The target is a glycosyl transferase family 28 C-terminal domain-containing protein from Nitrososphaerota.

Target sequence: MCKYAVINGSHTAMGEILGAKAKPIIGIPVYDEHTNQIKWAEERKLGILAISTKQTVSAVSEIRNNYNKYQENVIEFAKNYDRSGTRKTAKIISEMLED

Starting binder: SHPPPSPSILRLIMIVIALFILKFLLKSFDADFVIWFDEHDDDEIDFEIEFSSKNSHESADIIIKMFEEMAKELMEAAQ

Modelled complex:
């Protein structure tokens, strides 16, 4: 009973998964700026940075073995997520998910 | 003598390998991707792949199909 997502770490993907769906992530950066955003999440135990296949498999094992810890952290993050500027974005994302 | 990985773990490993092989194509499409891993209590792992691209919906479908075909081929080669 654990659900998590592998994402590229764009600001939009981070907001959708961590903020709206409140699920932990494994970040595989496609662009260099993704790495900083994923590290931000890793420092907070919201997710894990993976830059190789080995690191990704290890990250899956870490989340599977510690899922309750990561899930609790993400739920707390999502409750405190600032939605002033992102309220408009979150509303748009919410409307897309209903479709 | 270690038992072989379960079929679900082999699928996970092959999907991850396929993702890294296709990484540069993902960059070409300027796409966000989400690969959902949903683990059930019986050690079955379901995967769902989503792509979002501002360029076209057709490009995302092509990437998903190539990704799935490569993961299947890698899974067959590992047996």

Every structure and outcome here is a computed prediction, with no experimental check.

## Variant 1

We begin with two binder edits, lysine 27 to asparagine and phenylalanine 37 to isoleucine. Lys27, on the first helix, touches target Val30 and Tyr31; Phe37, on the first strand, touches target Tyr4 and Val6.

The pair is predicted to be neutral, so the starting design remains the incumbent. Asn27 loses Tyr31 and Ile37 loses Val6, but the backbone hydrogen bond to Tyr4 survives. The lost contacts seem dispensable.

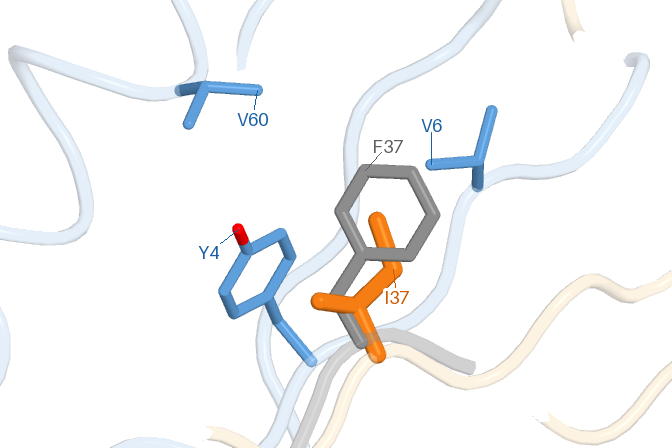
Phenylalanine 37 to isoleucine near target Tyr4, Val6 and Val60, with the old side chain gray, the new one orange and target residues blue. In every panel, a dashed line is a polar contact in that particular model; a bond that most other predictions lack is treated as absent in the text.

## Variant 2

On the binder's second strand, we take isoleucine 49 to valine and glutamate 50 to arginine. Neither original residue has a lasting hold on the target.

This is predicted to improve binding, and both edits join the incumbent. Val49 makes no contact, Arg50 grazes target Glu16, and binder Ala31 loses a backbone hydrogen bond to target Asn8. A positive charge plausibly suits Glu16 better than a negative one, though neither edit is tested alone.

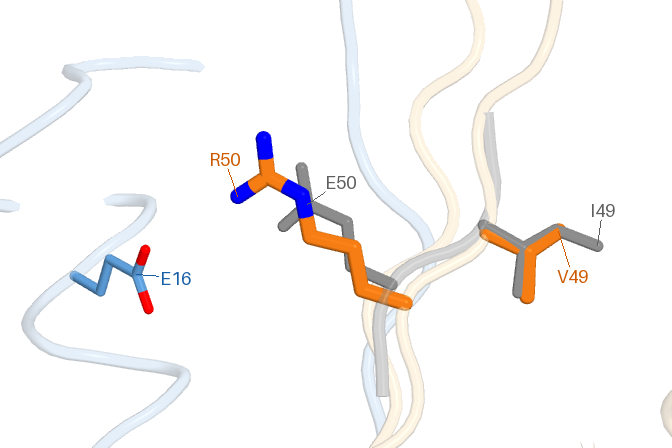
Glutamate 50 to arginine and isoleucine 49 to valine, with target Glu16.

## Variant 3

Next come proline 5 to phenylalanine, in a loop, and alanine 71 to valine, in the second helix. Neither site engages the target consistently.

The variant is predicted to be beneficial and becomes the incumbent. The new residues also stay off the target, and binder Ile13 loses its packing against target Val57. The contacts do not explain this gain.

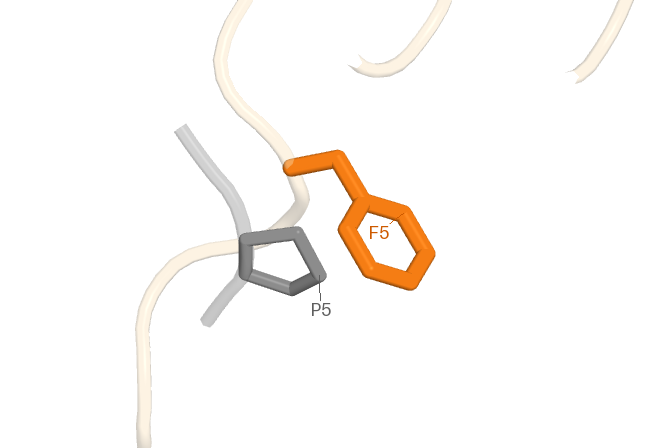
Proline 5 to phenylalanine, with no target residue near enough to draw.

## Variant 4

Back on the first strand, we try phenylalanine 33 to leucine and tryptophan 36 to glutamate. Phe33 rests against target Val6, Ile7 and Asn8. Trp36 spreads across target Lys3, Tyr4, Ala5, Ile17, Lys21 and Lys23.

The edits are predicted to impair binding and are dropped. Leu33 has only a backbone hydrogen bond to Asn8, which binder Asp32 releases. Glu36 forms salt bridges with Lys21 and Lys23 but sits near the like-charged target Glu16. Lost aromatic packing is a likely cost, at either site or both.

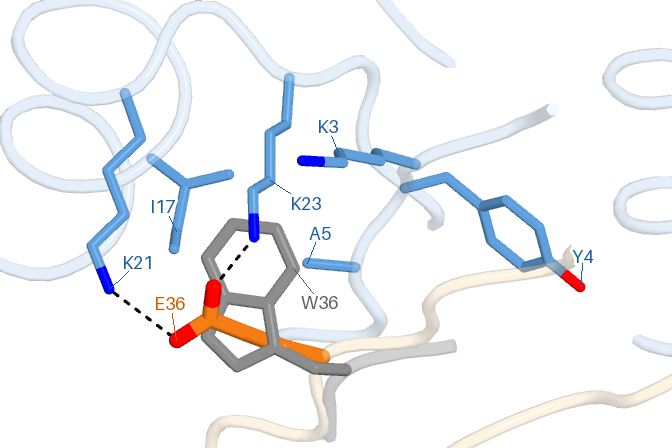
Tryptophan 36 to glutamate among target Lys3, Tyr4, Ala5, Ile17, Lys21 and Lys23.

## Variant 5

Now consider isoleucine 9 to glutamate and glutamate 39 to tyrosine. Ile9, in the first helix, brushes target Arg64. Glu39 forms a salt bridge with that arginine and a backbone hydrogen bond with target Cys2.

The combination is predicted to be deleterious. Tyr39 keeps Cys2 but leaves Arg64, while Glu9 takes over the salt bridge and touches target Val60. Placing a charge beside that hydrophobic valine may be costly.

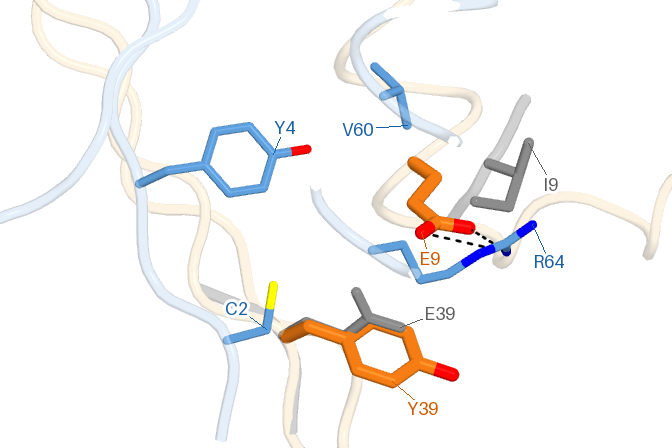
Glutamate 39 to tyrosine and isoleucine 9 to glutamate, near target Cys2, Tyr4, Val60 and Arg64.

## Variant 6

Phenylalanine 33 to leucine returns, with phenylalanine 37 to aspartate. Both rings touch target Val6, and Phe37 also meets target Tyr4.

Binding is predicted to be severely impaired. Leu33 only skims the target. Asp37 hydrogen bonds to Tyr4 and pairs with target Arg64, but abandons Val6, and binder Lys23, Asp30 and Glu39 lose hydrogen bonds. Stripping both rings from this hydrophobic patch probably loosens the wider interface.

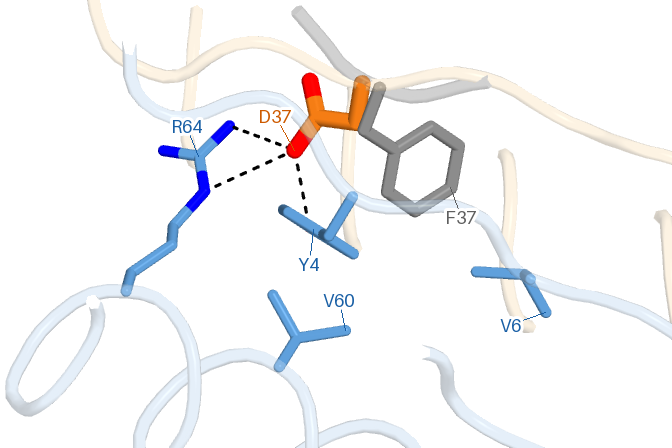
Phenylalanine 37 to aspartate near target Tyr4, Val6, Val60 and Arg64.

## Variant 7

Here the edits are isoleucine 13 to phenylalanine and isoleucine 35 to alanine. Ile13 lightly touches target Val57, and Ile35 bonds backbone to backbone with target Val6.

The result is predicted to be deleterious. Phe13 settles against Val57 and Ala35 keeps the backbone bond, yet binder Asp30, Asp38 and Glu39 lose interactions. Alanine favors strands less than isoleucine does, which may matter, as may the added bulk at 13.

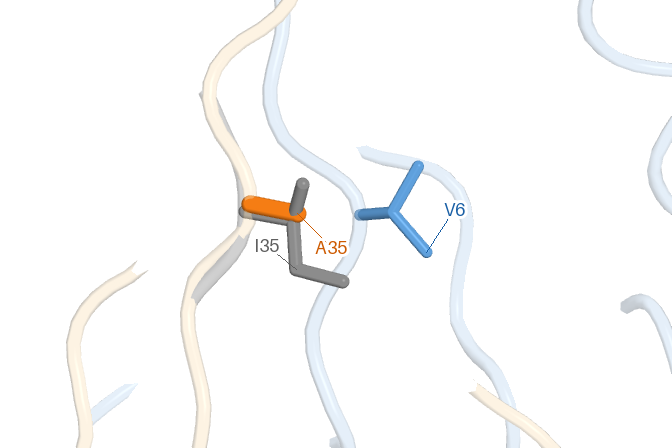
Isoleucine 35 to alanine beside target Val6.

## Variant 8

In the first helix, we make valine 16 to isoleucine and leucine 26 to isoleucine. Val16 lies against target Thr53 and Thr56, while Leu26 has no regular partner on the target.

Together they are predicted to improve binding, giving a new incumbent. Ile16 additionally reaches target Val57, Ile26 grazes target Val30, and binder Glu39 gains packing and a hydrogen bond with target Tyr4. The extra carbon at 16 may fill space against the target helix, though the credit belongs to the pair.

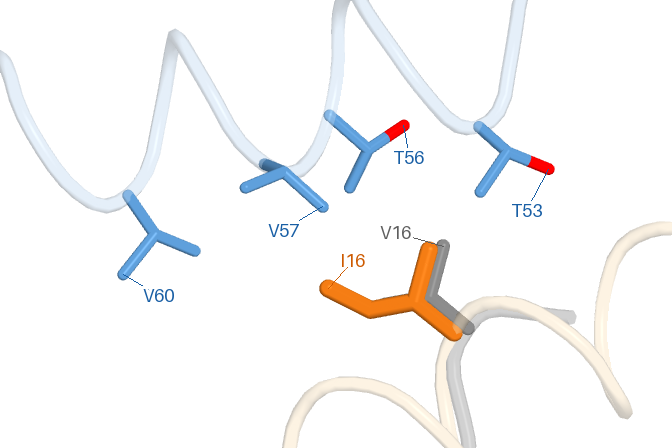
Valine 16 to isoleucine near target Thr53, Thr56, Val57 and Val60.

## Variant 9

We combine valine 34 to isoleucine with tryptophan 36 to glutamate. Val34 touches target Ile7, and Trp36 covers the target's first strand along with its Ile17, Lys21 and Lys23.

This variant is predicted to be neutral, and the incumbent stays. Ile34 extends to target Ala13 and Ile17. Glu36 again pairs with both lysines, and binder Asp38 joins it at Lys23. These gains may offset the missing ring, so tryptophan appears replaceable in some settings.

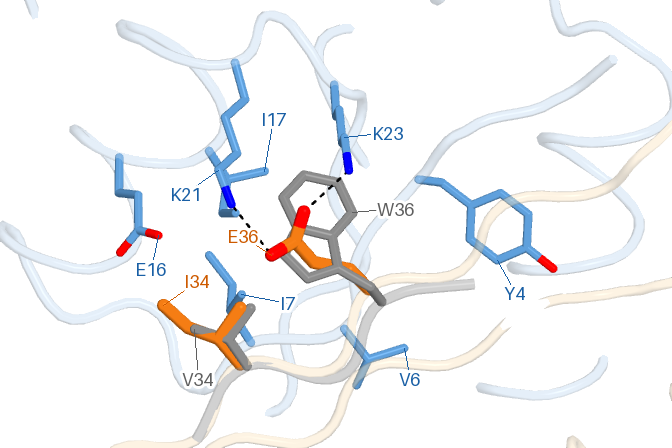
Tryptophan 36 to glutamate and valine 34 to isoleucine, near target Ile7, Glu16, Ile17, Lys21 and Lys23.

## Variant 10

Take phenylalanine 20 to arginine, together with phenylalanine 33 to leucine. Phe20 reaches from the first helix to target Ile28, Ile51, Ser52 and Thr53; Phe33 lies along target residues 6 to 8.

The pair is predicted to be strongly deleterious. Arg20 retains only Ser52, Leu33 loses its packing, and binder Asp32 lets go of target Asn8. A flexible, charged side chain is probably a poor substitute for a ring between isoleucines.

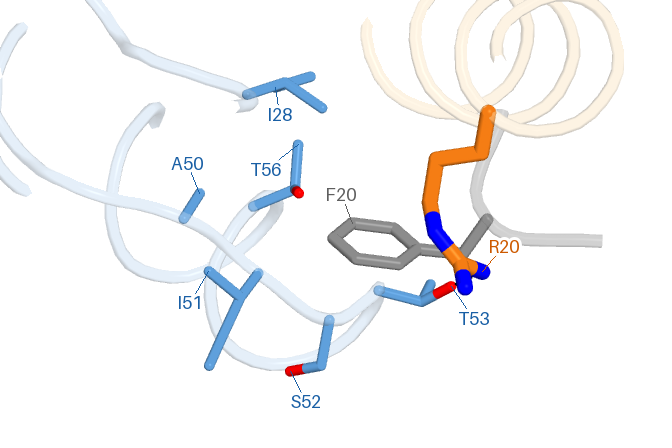
Phenylalanine 20 to arginine near target Ile28, Ile51, Ser52 and Thr53.

## Variant 11

Phenylalanine 20 to arginine now accompanies tryptophan 36 to glutamate. These remove the rings that touch target Ile28 and Ile51, and target Ile17 and Lys21, respectively.

This is predicted to impair binding greatly. Arg20 hydrogen bonds to the Ile51 backbone but misses Ile28, and binder Ile16 loses target Thr53 and Val57. Glu36 makes its familiar salt bridges. Since it is tolerated in variant 9, suspicion falls mainly on Arg20.

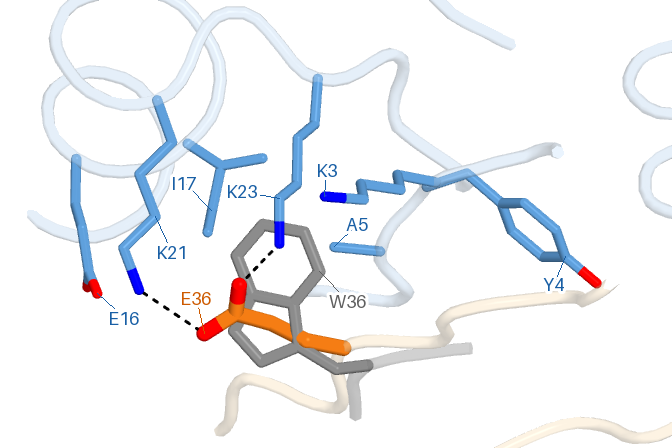
Tryptophan 36 to glutamate near target Glu16, Ile17, Lys21 and Lys23.

## Variant 12

Next are lysine 27 to arginine and aspartate 32 to asparagine. Lys27 contacts target Val30 and Tyr31, and Asp32 hydrogen bonds to target Asn8.

The edits are predicted to be neutral and are not kept. Both preserve the old contacts, while Arg27 adds a hydrogen bond to the Val30 backbone and Asn32 one to target Ser10. Such exposed bonds may merely replace bonds to water.

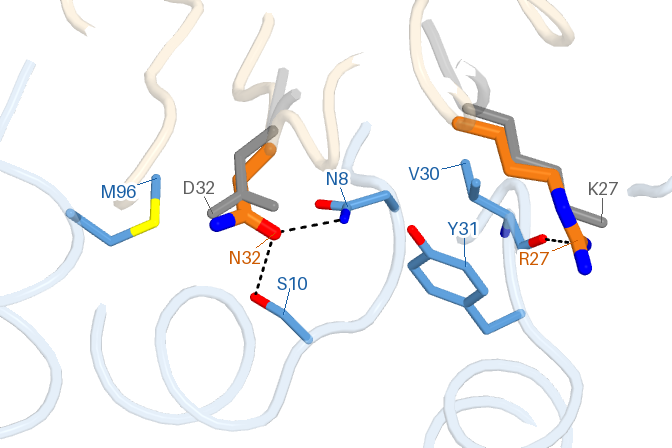
Lysine 27 to arginine and aspartate 32 to asparagine, near target Asn8, Ser10, Val30 and Tyr31.

## Variant 13

The edits fall on neighbors, phenylalanine 33 to leucine and valine 34 to isoleucine. Both original residues touch target Ile7, with Phe33 also covering Val6 and Asn8.

The change is predicted to be highly deleterious. Ile34 adds target Ile17, but Leu33 is left with just a backbone bond, and binder Asp32 again loses Asn8. Every variant carrying Leu33 has fallen behind, which suggests that this site needs the broad, flat ring.

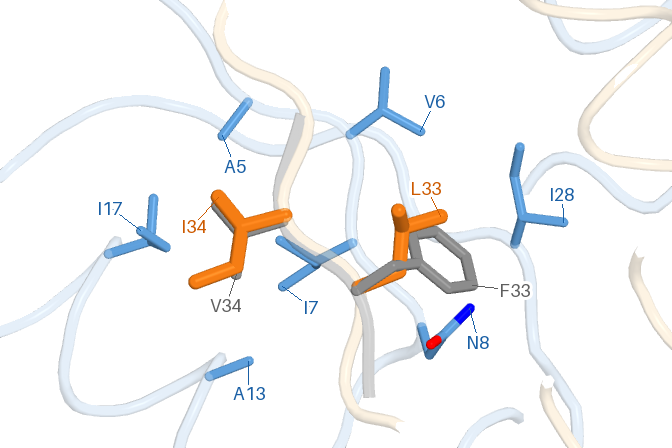
Phenylalanine 33 to leucine and valine 34 to isoleucine, near target Val6, Ile7, Asn8 and Ile17.

## Variant 14

We turn to lysine 23 to proline and aspartate 32 to leucine. Binder Lys23 hydrogen bonds to the backbone of target Pro29, and Asp32 to target Asn8.

Binding is predicted to be badly impaired. The complex cannot be placed reliably, so there are no new contacts to read. Proline may disrupt the helix, and leucine cannot make the side-chain hydrogen bond; either could contribute.

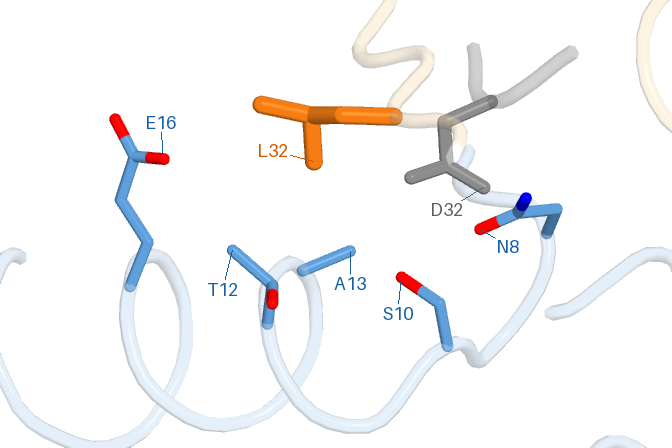
Aspartate 32 to leucine near target Asn8, Ser10 and Ala13.

## Variant 15

This variant carries lysine 23 to phenylalanine and glutamate 39 to tryptophan. Binder Lys23 bonds to target Pro29, while Glu39 engages target Cys2, Tyr4 and Arg64.

It is predicted to be neutral, leaving the incumbent in place. Phe23 trades the hydrogen bond for contact with target Val30. Trp39 keeps all its partners but forfeits the salt bridge, and binder Phe37 gains target Val60. Packing seems able to stand in for these polar interactions.

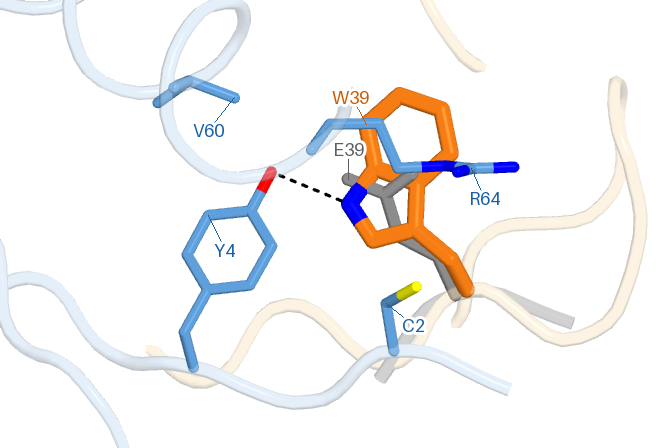
Glutamate 39 to tryptophan near target Cys2, Tyr4, Val60 and Arg64.

## Variant 16

Now we make isoleucine 16 to threonine and valine 34 to leucine. Ile16 spans target Thr53, Thr56 and Val57, and Val34 sits against target Ile7.

These edits are predicted to impair binding sharply. Thr16 holds only Thr56, and Leu34 swaps Ile7 for target Ile17. The smaller, polar threonine probably covers the target helix poorly, and leucine lacks the beta branching that suits a strand.

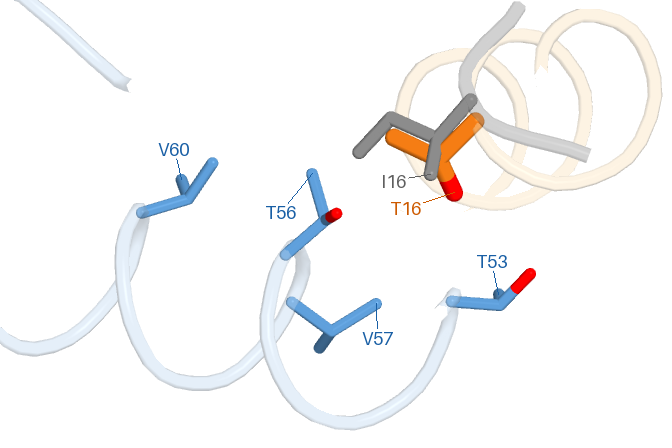
Isoleucine 16 to threonine near target Thr53, Thr56, Val57 and Val60.

## Variant 17

Here we have isoleucine 9 to leucine and aspartate 42 to glutamate. Ile9 skims target Arg64, and Asp42, in a loop, makes no persistent contact.

The outcome is predicted to be neutral, so neither is adopted. Both new residues merely brush Arg64, and such conservative swaps at the rim likely alter little.

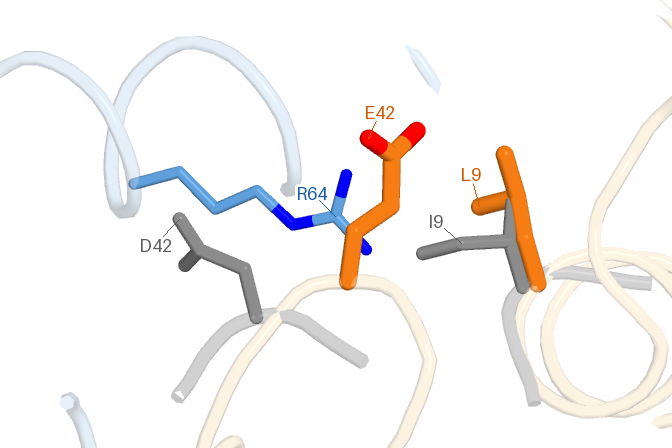
Isoleucine 9 to leucine and aspartate 42 to glutamate, with target Arg64.

## Variant 18

We try phenylalanine 20 to threonine and phenylalanine 33 to tyrosine. Phe20 touches target Ile28 and residues 51 to 53, and Phe33 touches target residues 6 to 8.

The variant is predicted to be severely deleterious. Tyr33 preserves its packing and adds hydrogen bonds to the backbone of target Ile7 and Ile28. Thr20 loses hold of the target, and binder Ile16 loses target Thr53 and Val57. The vacancy at 20 is the likelier cause, though tyrosine is not tested separately.

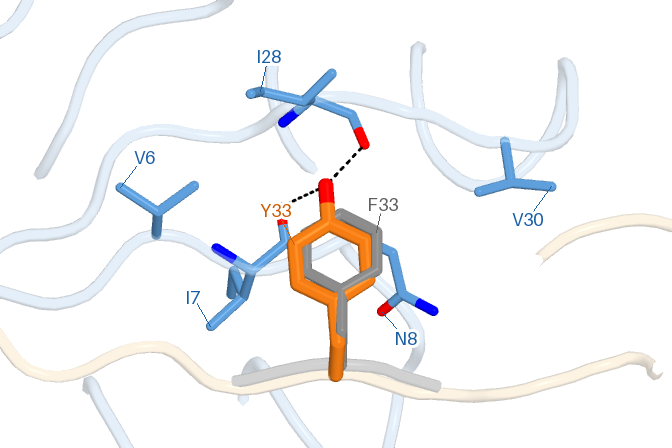
Phenylalanine 33 to tyrosine near target Val6, Ile7, Asn8 and Ile28.

## Variant 19

The edits are isoleucine 17 to tyrosine and tryptophan 36 to aspartate. Binder Ile17 grazes target Thr53, while Trp36 covers target residues 3 to 5, Ile17, Lys21 and Lys23.

The pair is predicted to impair binding and is set aside. Tyr17 rests against Thr53. Asp36 forms salt bridges with both lysines but, unlike glutamate, misses target Ile17. It may be too short, although the tyrosine could share the blame.

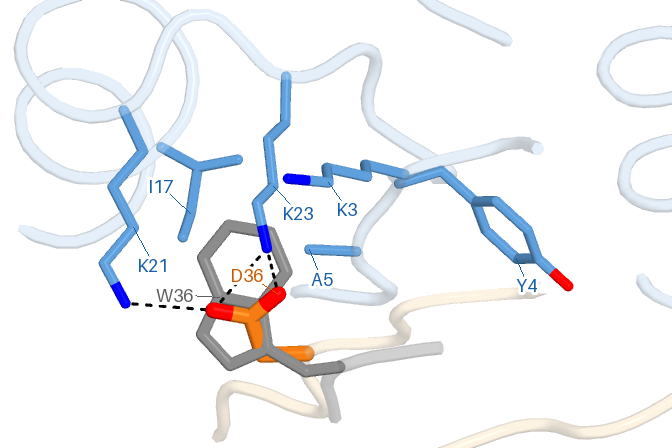
Tryptophan 36 to aspartate near target Ile17, Lys21 and Lys23.

## The final design

The best design is variant 8, which carries Phe5, Ile16, Ile26, Val49, Arg50 and Val71. It is predicted to improve binding greatly over the start, with a confidently modelled interface in which Arg50 forms a salt bridge with target Glu16.

Final binder: SHPPFSPSILRLIMIIIALFILKFLIKSFDADFVIWFDEHDDDEIDFEVRFSSKNSHESADIIIKMFEEMVKELMEAAQ

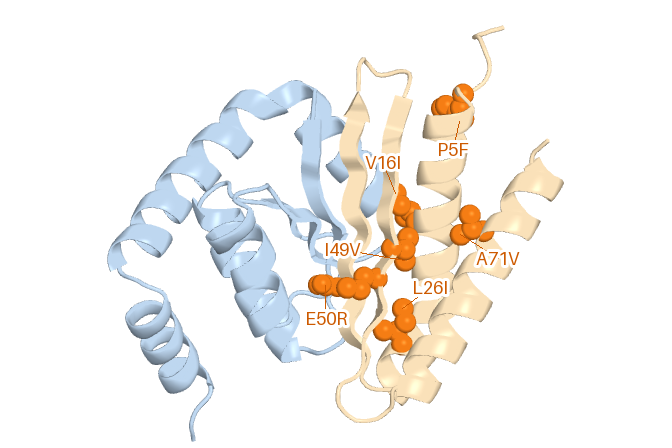
The final complex, with the target pale blue, the binder pale orange and side chains that differ from the start as orange spheres.

## What the target wants

The predictions favor a binder strand that pairs with target Cys2, Tyr4 and Val6 through the backbone of positions 39, 37 and 35, alongside a helix offering hydrophobic side chains. Phenylalanines at 20 and 33 appear central, the first against target Ile28 and Ile51, the second against target Val6 and Ile7. The favored designs also have isoleucine at 16, beta-branched residues at 34 and 35, a hydrophobic residue at 37, a hydrogen-bonding one at 32, and arginine at 50 facing target Glu16. Tryptophan is the safer choice at 36, while 27 and 39 allow some variety.

Because edits come in pairs, individual effects remain inferences. Still, the predictions argue against leucine at 33, polar residues at 16 or 20, aspartate at 37 and proline within the first helix. New salt bridges and hydrogen bonds seldom repay lost hydrophobic packing.